# Shaping a nanobody against a CGNR zinc finger protein

The target is a zinc finger CGNR domain-containing protein from Actinomycetes: MAVRAVELCVALLHEQPTVSSVTEVLRRHGEHGDLGLDDSDVAAMRAAAARLRDVLGAGDAGAAAGLLNGLLSEAGRPPRLTSHRGTTSWHLHVDSGDDASWGEWFLASSAMALAVLVADHQRVPGGLCASAGCGRPYLDLGGGSPRRYCSARCATRERVAAHRSRTPR

The starting binder is a 119-residue nanobody: QVQLQESGGGLVQAGGSLRLSCAASGSSVSFYNMGWYRQAPGKEREFVAAISDVGITKYRDSVKGRFTISRDNAKNTVYLQMNSLKPEDTAVYYCAAASYGKTGDTIYWGQGTQVTVSS

Predicted complex (target, then binder):
Amino acid sequence: MAVRAVELCVALLHEQPTVSSVTEVLRRHGEHGDLGLDDSDVAAMRAAAARLRDVLGAGDAGAAAGLLNGLLSEAGRPPRLTSHRGTTSWHLHVDSGDDASWGEWFLASSAMALAVLVADHQRVPGGLCASAGCGRPYLDLGGGSPRRYCSARCATRERVAAHRSRTPR
Amino acid sequence: QVQLQESGGGLVQAGGSLRLSCAASGSSVSFYNMGWYRQAPGKEREFVAAISDVGITKYRDSVKGRFTISRDNAKNTVYLQMNSLKPEDTAVYYCAAASYGKTGDTIYWGQGTQVTVSS
Repeated sequence: MAVRAVELCVALLHEQPTVSSVTEVLRRHGEHGDLGLDDSDVAAMRAAAARLRDVLGAGDAGAAAGLLNGLLSEAGRPPRLTSHRGTTSWHLHVDSGDDASWGEWFLASSAMALAVLVADHQRVPGGLCASAGCGRPYLDLGGGSPRRYCSARCATRERVAAHRSRTPR
Repeated sequence: QVQLQESGGGLVQAGGSLRLSCAASGSSVSFYNMGWYRQAPGKEREFVAAISDVGITKYRDSVKGRFTISRDNAKNTVYLQMNSLKPEDTAVYYCAAASYGKTGDTIYWGQGTQVTVSS
């Protein structure tokens, strides 16, 4: 669910969101049928995405936790552990109310997913792209080389720019 | 949405190894919490291993150190490497994809592949 959260943040903040484009991201992540998104949903989700992006841009785990605690308190529903009668591993689940908007659901579910990652890894679970003018959020949980860029494209662009600044002419 | 097809099951002697594959179509495995479950005759289906959308793995205690779940997003496939197999590992193994969305939680199941471990 954290991958979904970051992909939605990118689509909402960095890719000119429309009802159609946001609906497509949701469908790629398992939503199906008529989702009923409208422009007010996209606007609310975009506002939520900005707050989630601030979590990924936090300076340390304590700052990320502080932001996440604020977001979780706004969700208004206690999480529960479930395994769906043994059909999945045990995980935390945030139930949306019957009248929850897409924006409310997006904020609550994404904040929970990031909070679990902070608790498990004791660090900010990602970052913001260091490429000039980009700033897209990405996930980084460790287990490999430290990540600074949202994509290979941005990493390549910065390597080329650095080479040009060191090479005469 | 996602369709799952397991393969790689078969008959193996105790102490042996098998690698199960779960090929997905219709959607990417990277969008789901992926898992392996098993069901022996007369028993309830039980959790074996899971890998989250971000790559965090969890295992049933009885298979830790012997089984490894992995994911290859380029091939849209999830694997279960099973080493040091025991007769009690005999079961039908199912691949599952879990999505926890606003409109509900959905779990997609494969058809299963038989693993038989002989003594």

Numbering runs sequentially along each chain, without an antibody numbering scheme. Every structure and outcome here is a computed prediction, and nothing was measured experimentally.

The site includes the target's N-terminus, the end of a helix at His29, and the stretch from His84 to Trp105. The binder's CDR1 loop rests against that helix, CDR2 meets the N-terminus, and CDR3 spreads across all three regions. Framework residues Tyr37 and Phe47 of the binder cover the target loop from Thr87 to Ser89.

Each trial mutates the current lead, meaning the best binder design so far.

## CDR3 and the edge of CDR2

Trial 1. What does Ser99His/Asp105Ser do to the starting design?

Prediction: It scores below the start and is dropped. Binder Ser99 hydrogen-bonds to the backbone of target His29, while binder Asp105 bonds to and rests against target His84. The variant cannot be placed reliably, so crowding at 99 and lost reach at 105 are only possible explanations.

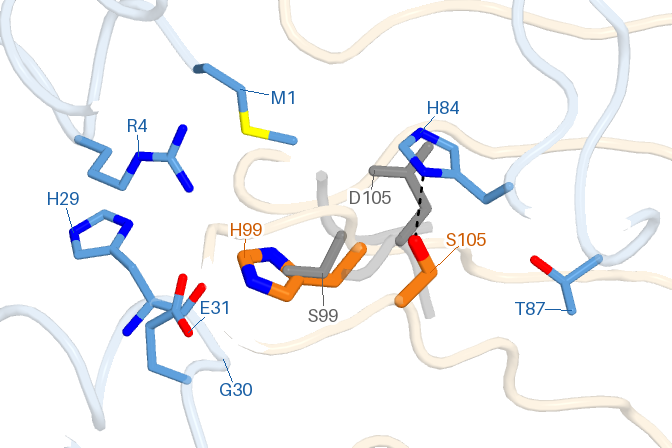
Ser99His/Asp105Ser near target His29, Gly30 and His84, with old side chains gray, new ones orange and target residues blue. Here and below, any dashes link polar atoms that lie close in one sampled model; the discussion ignores those that don't recur across predictions.

Trial 2. How does Ile56Arg/Ile107Val fare?

Prediction: The variant is predicted to bind more tightly and becomes the current lead. Binder Ile56 only grazes target Leu117, Asp120 and His121, whereas the long, positive arginine forms a salt bridge with Asp120. Binder Val107 keeps just a light touch on target Thr88, where isoleucine packs. The salt bridge is a plausible source of the gain, though neither mutation is tested alone.

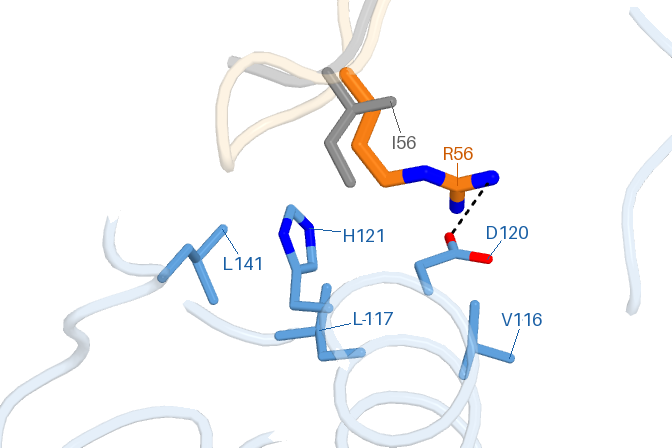
Ile56Arg beside target Leu117, Asp120 and His121.

Trial 3. What follows from Ser99Gln/Tyr100Asn?

Prediction: The pair is computed to be strongly unfavorable, and the lead stands. Binder Tyr100 lies against target Thr88 and His91, and its backbone bonds to target Arg4. Asparagine gives up the aromatic surface, and glutamine may fit poorly where serine meets target His29. The variant's own contacts are uncertain.

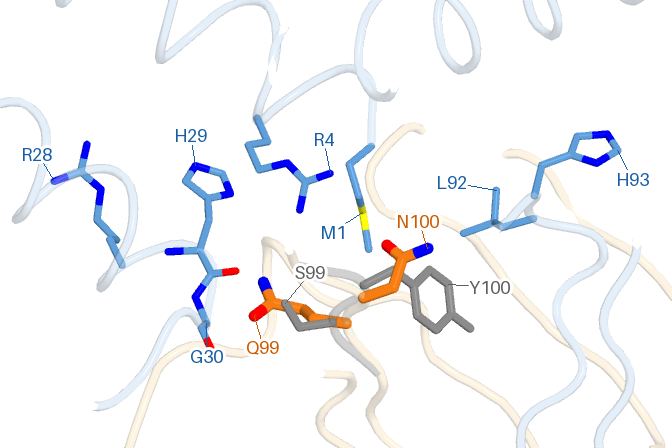
Ser99Gln/Tyr100Asn among target Met1, Arg4, His29 and His93.

## CDR1 and its neighboring loops

Trial 4. Where does Phe31Arg/Gly101His land?

Prediction: It scores far below the current lead. Binder Phe31 nestles among target Val3, Glu7, Arg28 and His29, and binder Gly101 skims target Arg4, Glu31 and Trp105. A new arginine might be repelled by the target's arginines, and histidine might lack room where glycine sits, but there is no dependable structure to check either idea.

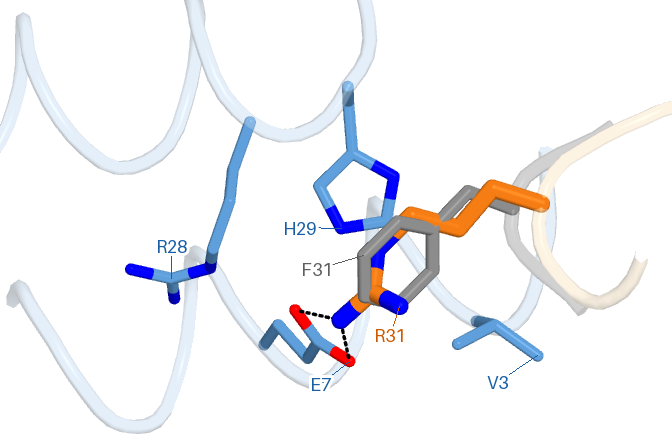
Phe31Arg with target Val3, Glu7, Arg28 and His29.

Trial 5. What is the effect of Asn33Leu/Asp105Asn?

Prediction: This design is predicted to bind much more weakly. Binder Asn33 has only glancing contact with target Met1 and Ser89, while binder Asp105 bonds to target His84. The mutations remove a polar group at 33 and a charge at 105 with little change in size. No clear binding mode emerges, and either could be responsible.

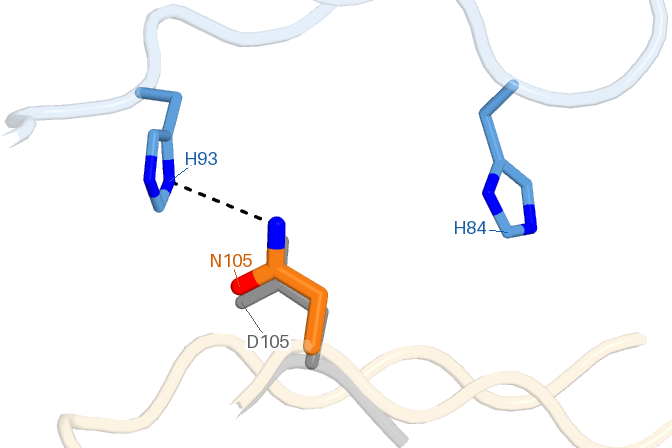
Asp105Asn next to target His84 and His93.

Trial 6. How does Ser30Lys/Ser99Thr compare with the lead?

Prediction: It scores about level with the current lead and is not carried forward. Binder Thr99 preserves the hydrogen bond to the backbone of target His29 and adds packing against target Gly30. Binder Lys30 finds no lasting partner, where serine brushes target Val3. Some contacts elsewhere are lost, but position 99 seems to accept another small hydroxyl side chain.

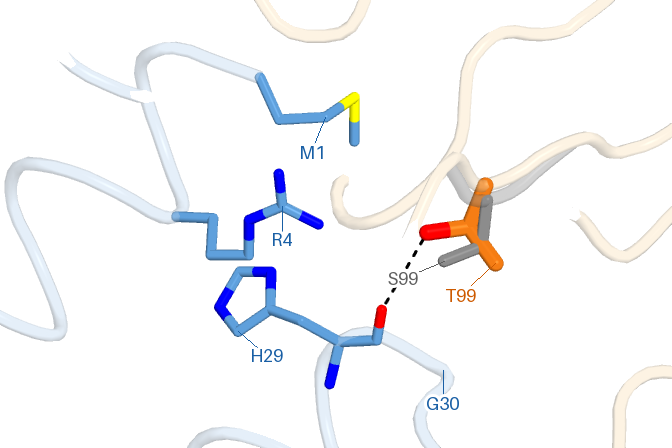
Ser99Thr alongside target Met1, Arg4, His29 and Gly30.

Trial 7. What happens with Ser27Asp/Lys102Phe?

Prediction: The change is computed to be highly unfavorable. In the lead, binder Ser27 bonds to the backbone of target Arg28. Binder Lys102 stretches along target Ser101, Trp102 and Trp105 and bonds to the backbone of target Ala100. Neither new side chain normally donates a hydrogen bond, which may matter, although the variant's placement is unresolved.

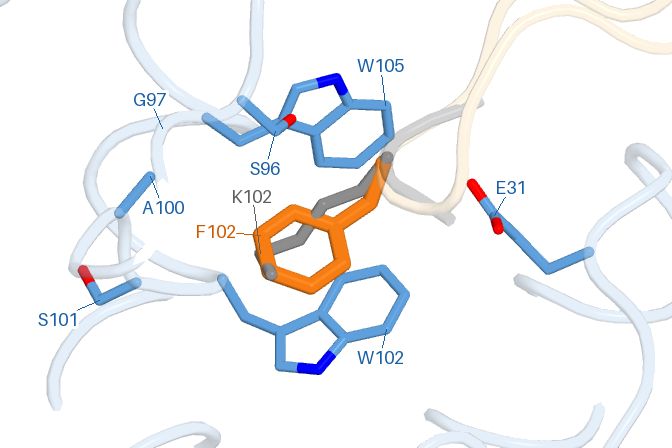
Lys102Phe amid target Glu31, Ala100, Trp102 and Trp105.

Trial 8. Which way does Arg56His/Asp105Asn move the design?

Prediction: It scores far below the current lead. Histidine is shorter than arginine and mostly neutral, so it probably cannot keep the salt bridge to target Asp120. Asparagine again removes the charge facing target His84. With no trustworthy model of this complex and both mutations made together, their effects cannot be separated.

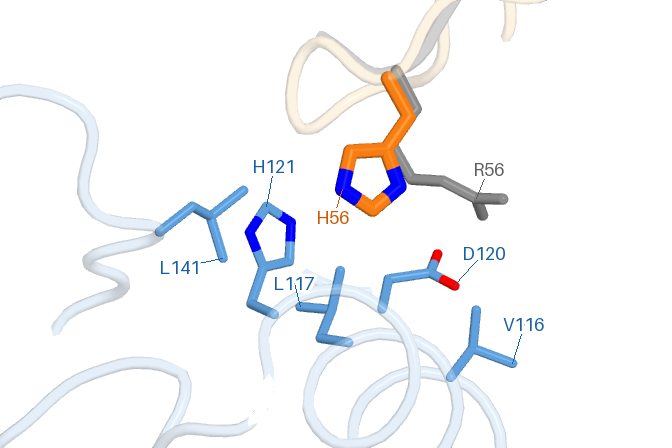
Arg56His near target Leu117, Asp120 and His121.

Trial 9. What comes of Phe31Ser/Asp105Tyr?

Prediction: The pair is computed to be favorable, and both mutations enter the lead. Binder Ser31 still packs against target Val3 and His29 and now hydrogen-bonds to that histidine, suggesting that a ring is dispensable here. Binder Tyr105 gives up the bond to target His84 but lies against it and bonds to target Thr87. Nearby, binder Tyr32 gains bonds to the target backbone at Arg28 and Gly30.

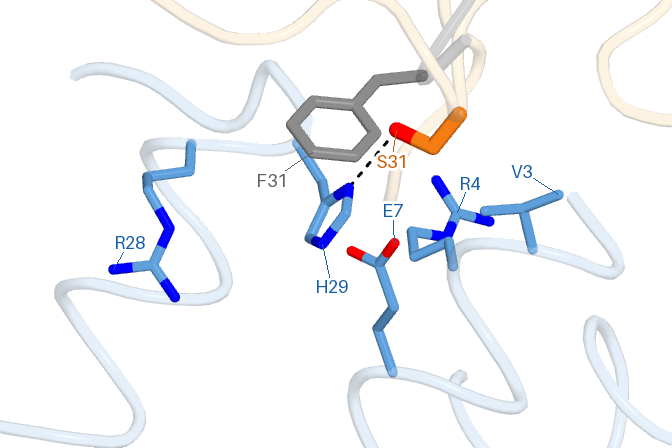
Phe31Ser with target Val3, Arg4, Arg28 and His29.

## The target's leucines, tryptophans and histidines

Trial 10. How does the interface respond to Val54Phe/Tyr105Ser?

Prediction: The variant is predicted to bind far more weakly. Binder Val54 sits against target Leu117 and Leu141, a hydrophobic patch that may be too cramped for phenylalanine. Serine at 105 is probably too short to span target His84 and Thr87 as tyrosine does. Both ideas are inferred from the lead, since the variant has no reliable docked position.

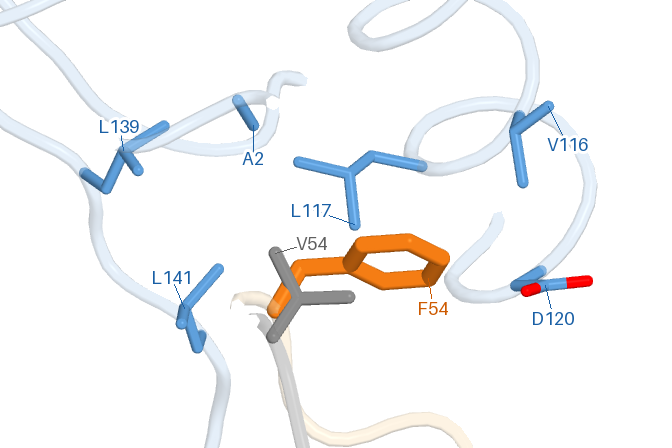
Val54Phe facing target Leu117, Leu139 and Leu141.

Trial 11. What about Lys102Phe/Thr103Trp?

Prediction: This combination scores far below the current lead. Binder Thr103 hydrogen-bonds to target Glu31 and the backbone of target His32, and it shares target Trp102 with binder Lys102. Aromatic rings can pair well with tryptophan, but here they would replace side chains that also make polar contacts. How the altered loop would sit remains unclear.

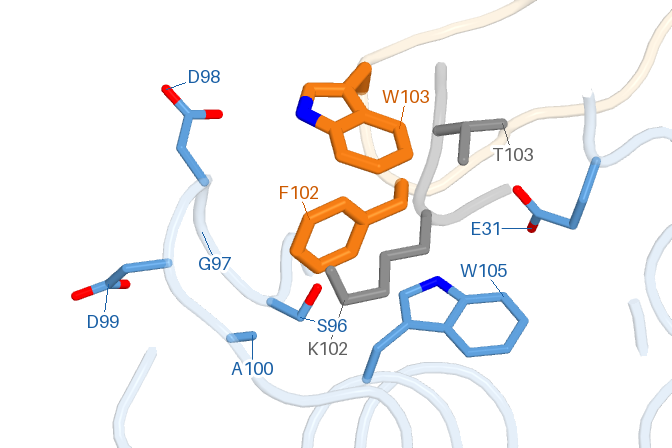
Lys102Phe/Thr103Trp, overlaid on the earlier design's pose, with target Glu31, Ala100 and Trp105.

Trial 12. What does Ala98Glu/Tyr105Asp bring?

Prediction: The design is predicted to bind more tightly and takes over as the current lead. Binder Ala98 has no stable contact, whereas glutamate reaches target Thr88 and bonds to both the backbone and side chain of target Ser89. The restored binder Asp105 bonds to target His84, His91 and His93. Carboxylates appear to suit this donor-rich surface, though the gain belongs to the pair and does not rank aspartate over tyrosine.

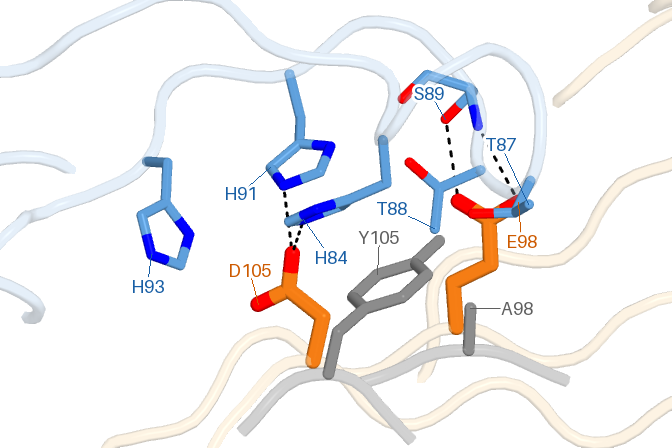
Ala98Glu/Tyr105Asp by target His84, Thr88, Ser89, His91 and His93.

Trial 13. How does Asn33Thr/Lys102Ser turn out?

Prediction: It is computed to be very unfavorable. Binder Asn33 hardly meets target Met1, while binder Lys102 lies along target Trp102 and Trp105. Serine is polar but probably cannot cover those rings or reach the backbone of target Ala100. The variant's orientation is uncertain, and a contribution from position 33 cannot be excluded.

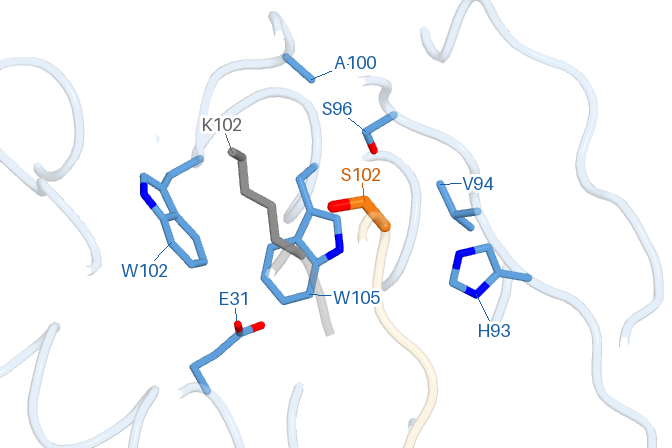
Lys102Ser, superimposed on the earlier design's pose, with target Glu31, Ala100, Trp102 and Trp105.

## The target's N-terminus and the turn after His29

Trial 14. What results from Tyr32Glu/Ser99Met?

Prediction: The variant scores below the current lead. Binder Glu32 forms a salt bridge with target Arg4 and touches target Met1, but loses tyrosine's bonds to the target backbone at Arg28 and Gly30. Binder Met99 leans on target Gly30 without serine's bond to target His29. The new contacts apparently do not make up for those lost along this turn.

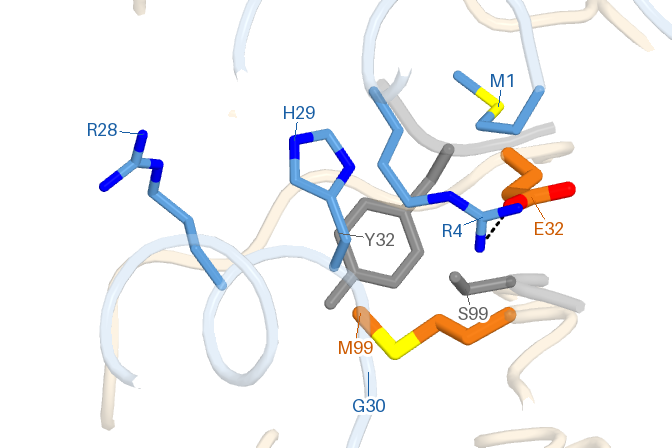
Tyr32Glu/Ser99Met around target Arg4, Arg28, His29 and Gly30.

Trial 15. Where does Asn33Met/Asp53Leu leave the design?

Prediction: It is predicted to bind much more weakly. Binder Asp53 bonds to the backbone of target Ala2 and Val3 at the start of a helix, where exposed NH groups typically welcome a negative charge. Leucine cannot accept such bonds. Methionine replaces an asparagine that only skims the target, and no credible arrangement of the variant shows what either does.

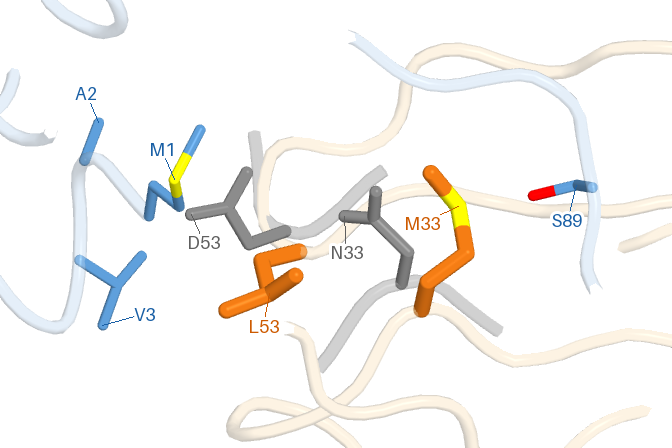
Asn33Met/Asp53Leu near target Met1, Ala2, Val3 and Ser89.

Trial 16. What is the outcome of Tyr32Gln/Asp53Trp?

Prediction: The pair scores far below the current lead. Binder Trp53 spreads over target Met1, Ala2, Ala113, Val116 and Leu117, but aspartate's bonds to the target backbone disappear. Binder Gln32 holds no consistent contact, leaving tyrosine's bonds unreplaced. Broader packing seems a poor exchange for these hydrogen bonds.

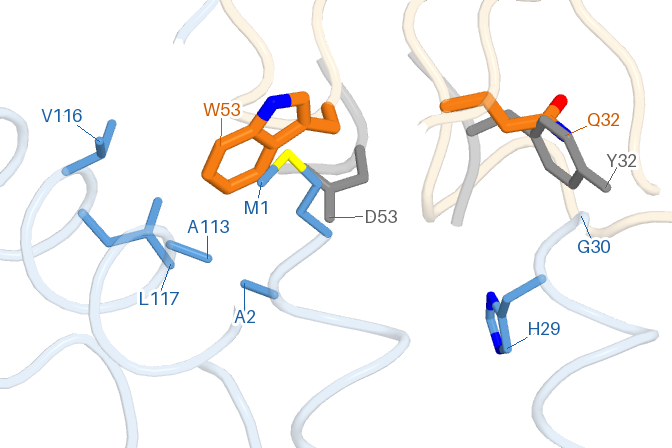
Tyr32Gln/Asp53Trp with target Met1, Ala2, His29, Val116 and Leu117.

Trial 17. How does Asp53Gln/Ser99Gln perform?

Prediction: It is computed to be strongly unfavorable, so the lead is unchanged. Binder Gln53 touches target Val3 without bonding to the start of the helix. Binder Gln99 bonds to the target backbone at Arg28 and Gly30, while binder Ser31 and Tyr32 lose their bonds to target His29 and Arg28, respectively. The longer side chain at 99 may be displacing its neighbors.

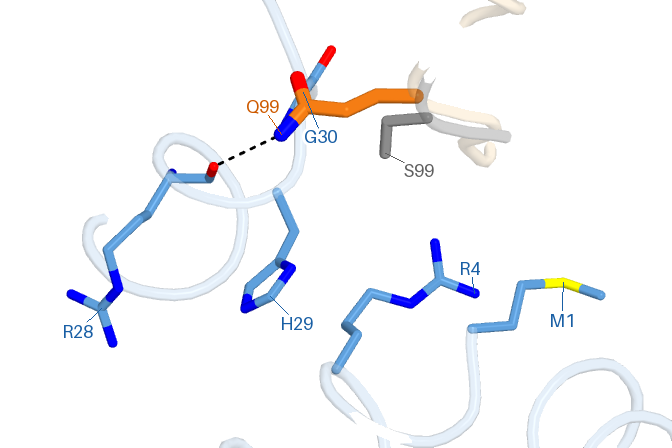
Ser99Gln beside target Arg28, His29 and Gly30.

## The whole interface

The best design overall is the lead from trial 12: QVQLQESGGGLVQAGGSLRLSCAASGSSVSSYNMGWYRQAPGKEREFVAAISDVGRTKYRDSVKGRFTISRDNAKNTVYLQMNSLKPEDTAVYYCAAESYGKTGDTVYWGQGTQVTVSS

It carries Phe31Ser/Ile56Arg/Ala98Glu/Ile107Val, with position 105 back at its original aspartate. It scores far above the starting design, and its interface is predicted with moderate confidence.

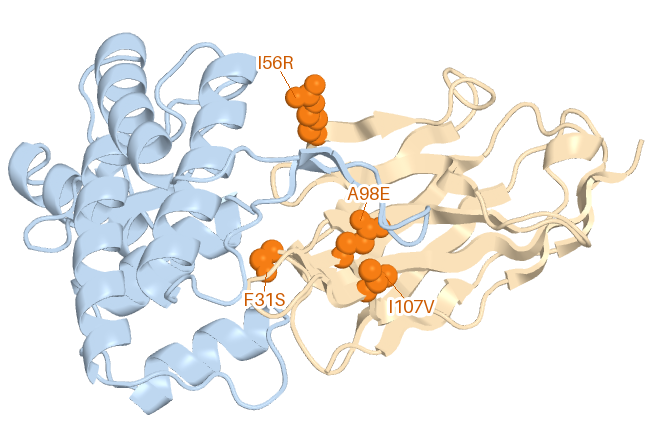
The final complex, with the target pale blue, the binder pale orange and side chains that differ from the start as orange spheres.

What does this target want from a binder? Because the mutations come in pairs, lessons about single positions are inferences. The predictions favor hydrogen bonds to exposed target backbone: from binder Asp53 at the N-terminal helix, from binder Tyr32 and a serine or threonine at 99 around target His29, and from binder Glu98 and Tyr37 at target Ser89.

They also favor a long positive side chain at binder position 56, facing target Asp120, and lysine at 102, lying along the target's tryptophans. Binder Ser31, Val54, Tyr100 and Thr103 complete the preferred surface. At binder position 105, aspartate and tyrosine each appear in an improved design, whereas serine and asparagine appear only in poorer ones.

The predictions discourage large side chains at binder position 99, replacing binder Asp53 or Lys102, and trading backbone hydrogen bonds for hydrophobic bulk. Binder Asn33 also deserves caution: its contacts are faint, yet every pair that changes it scores far below the lead.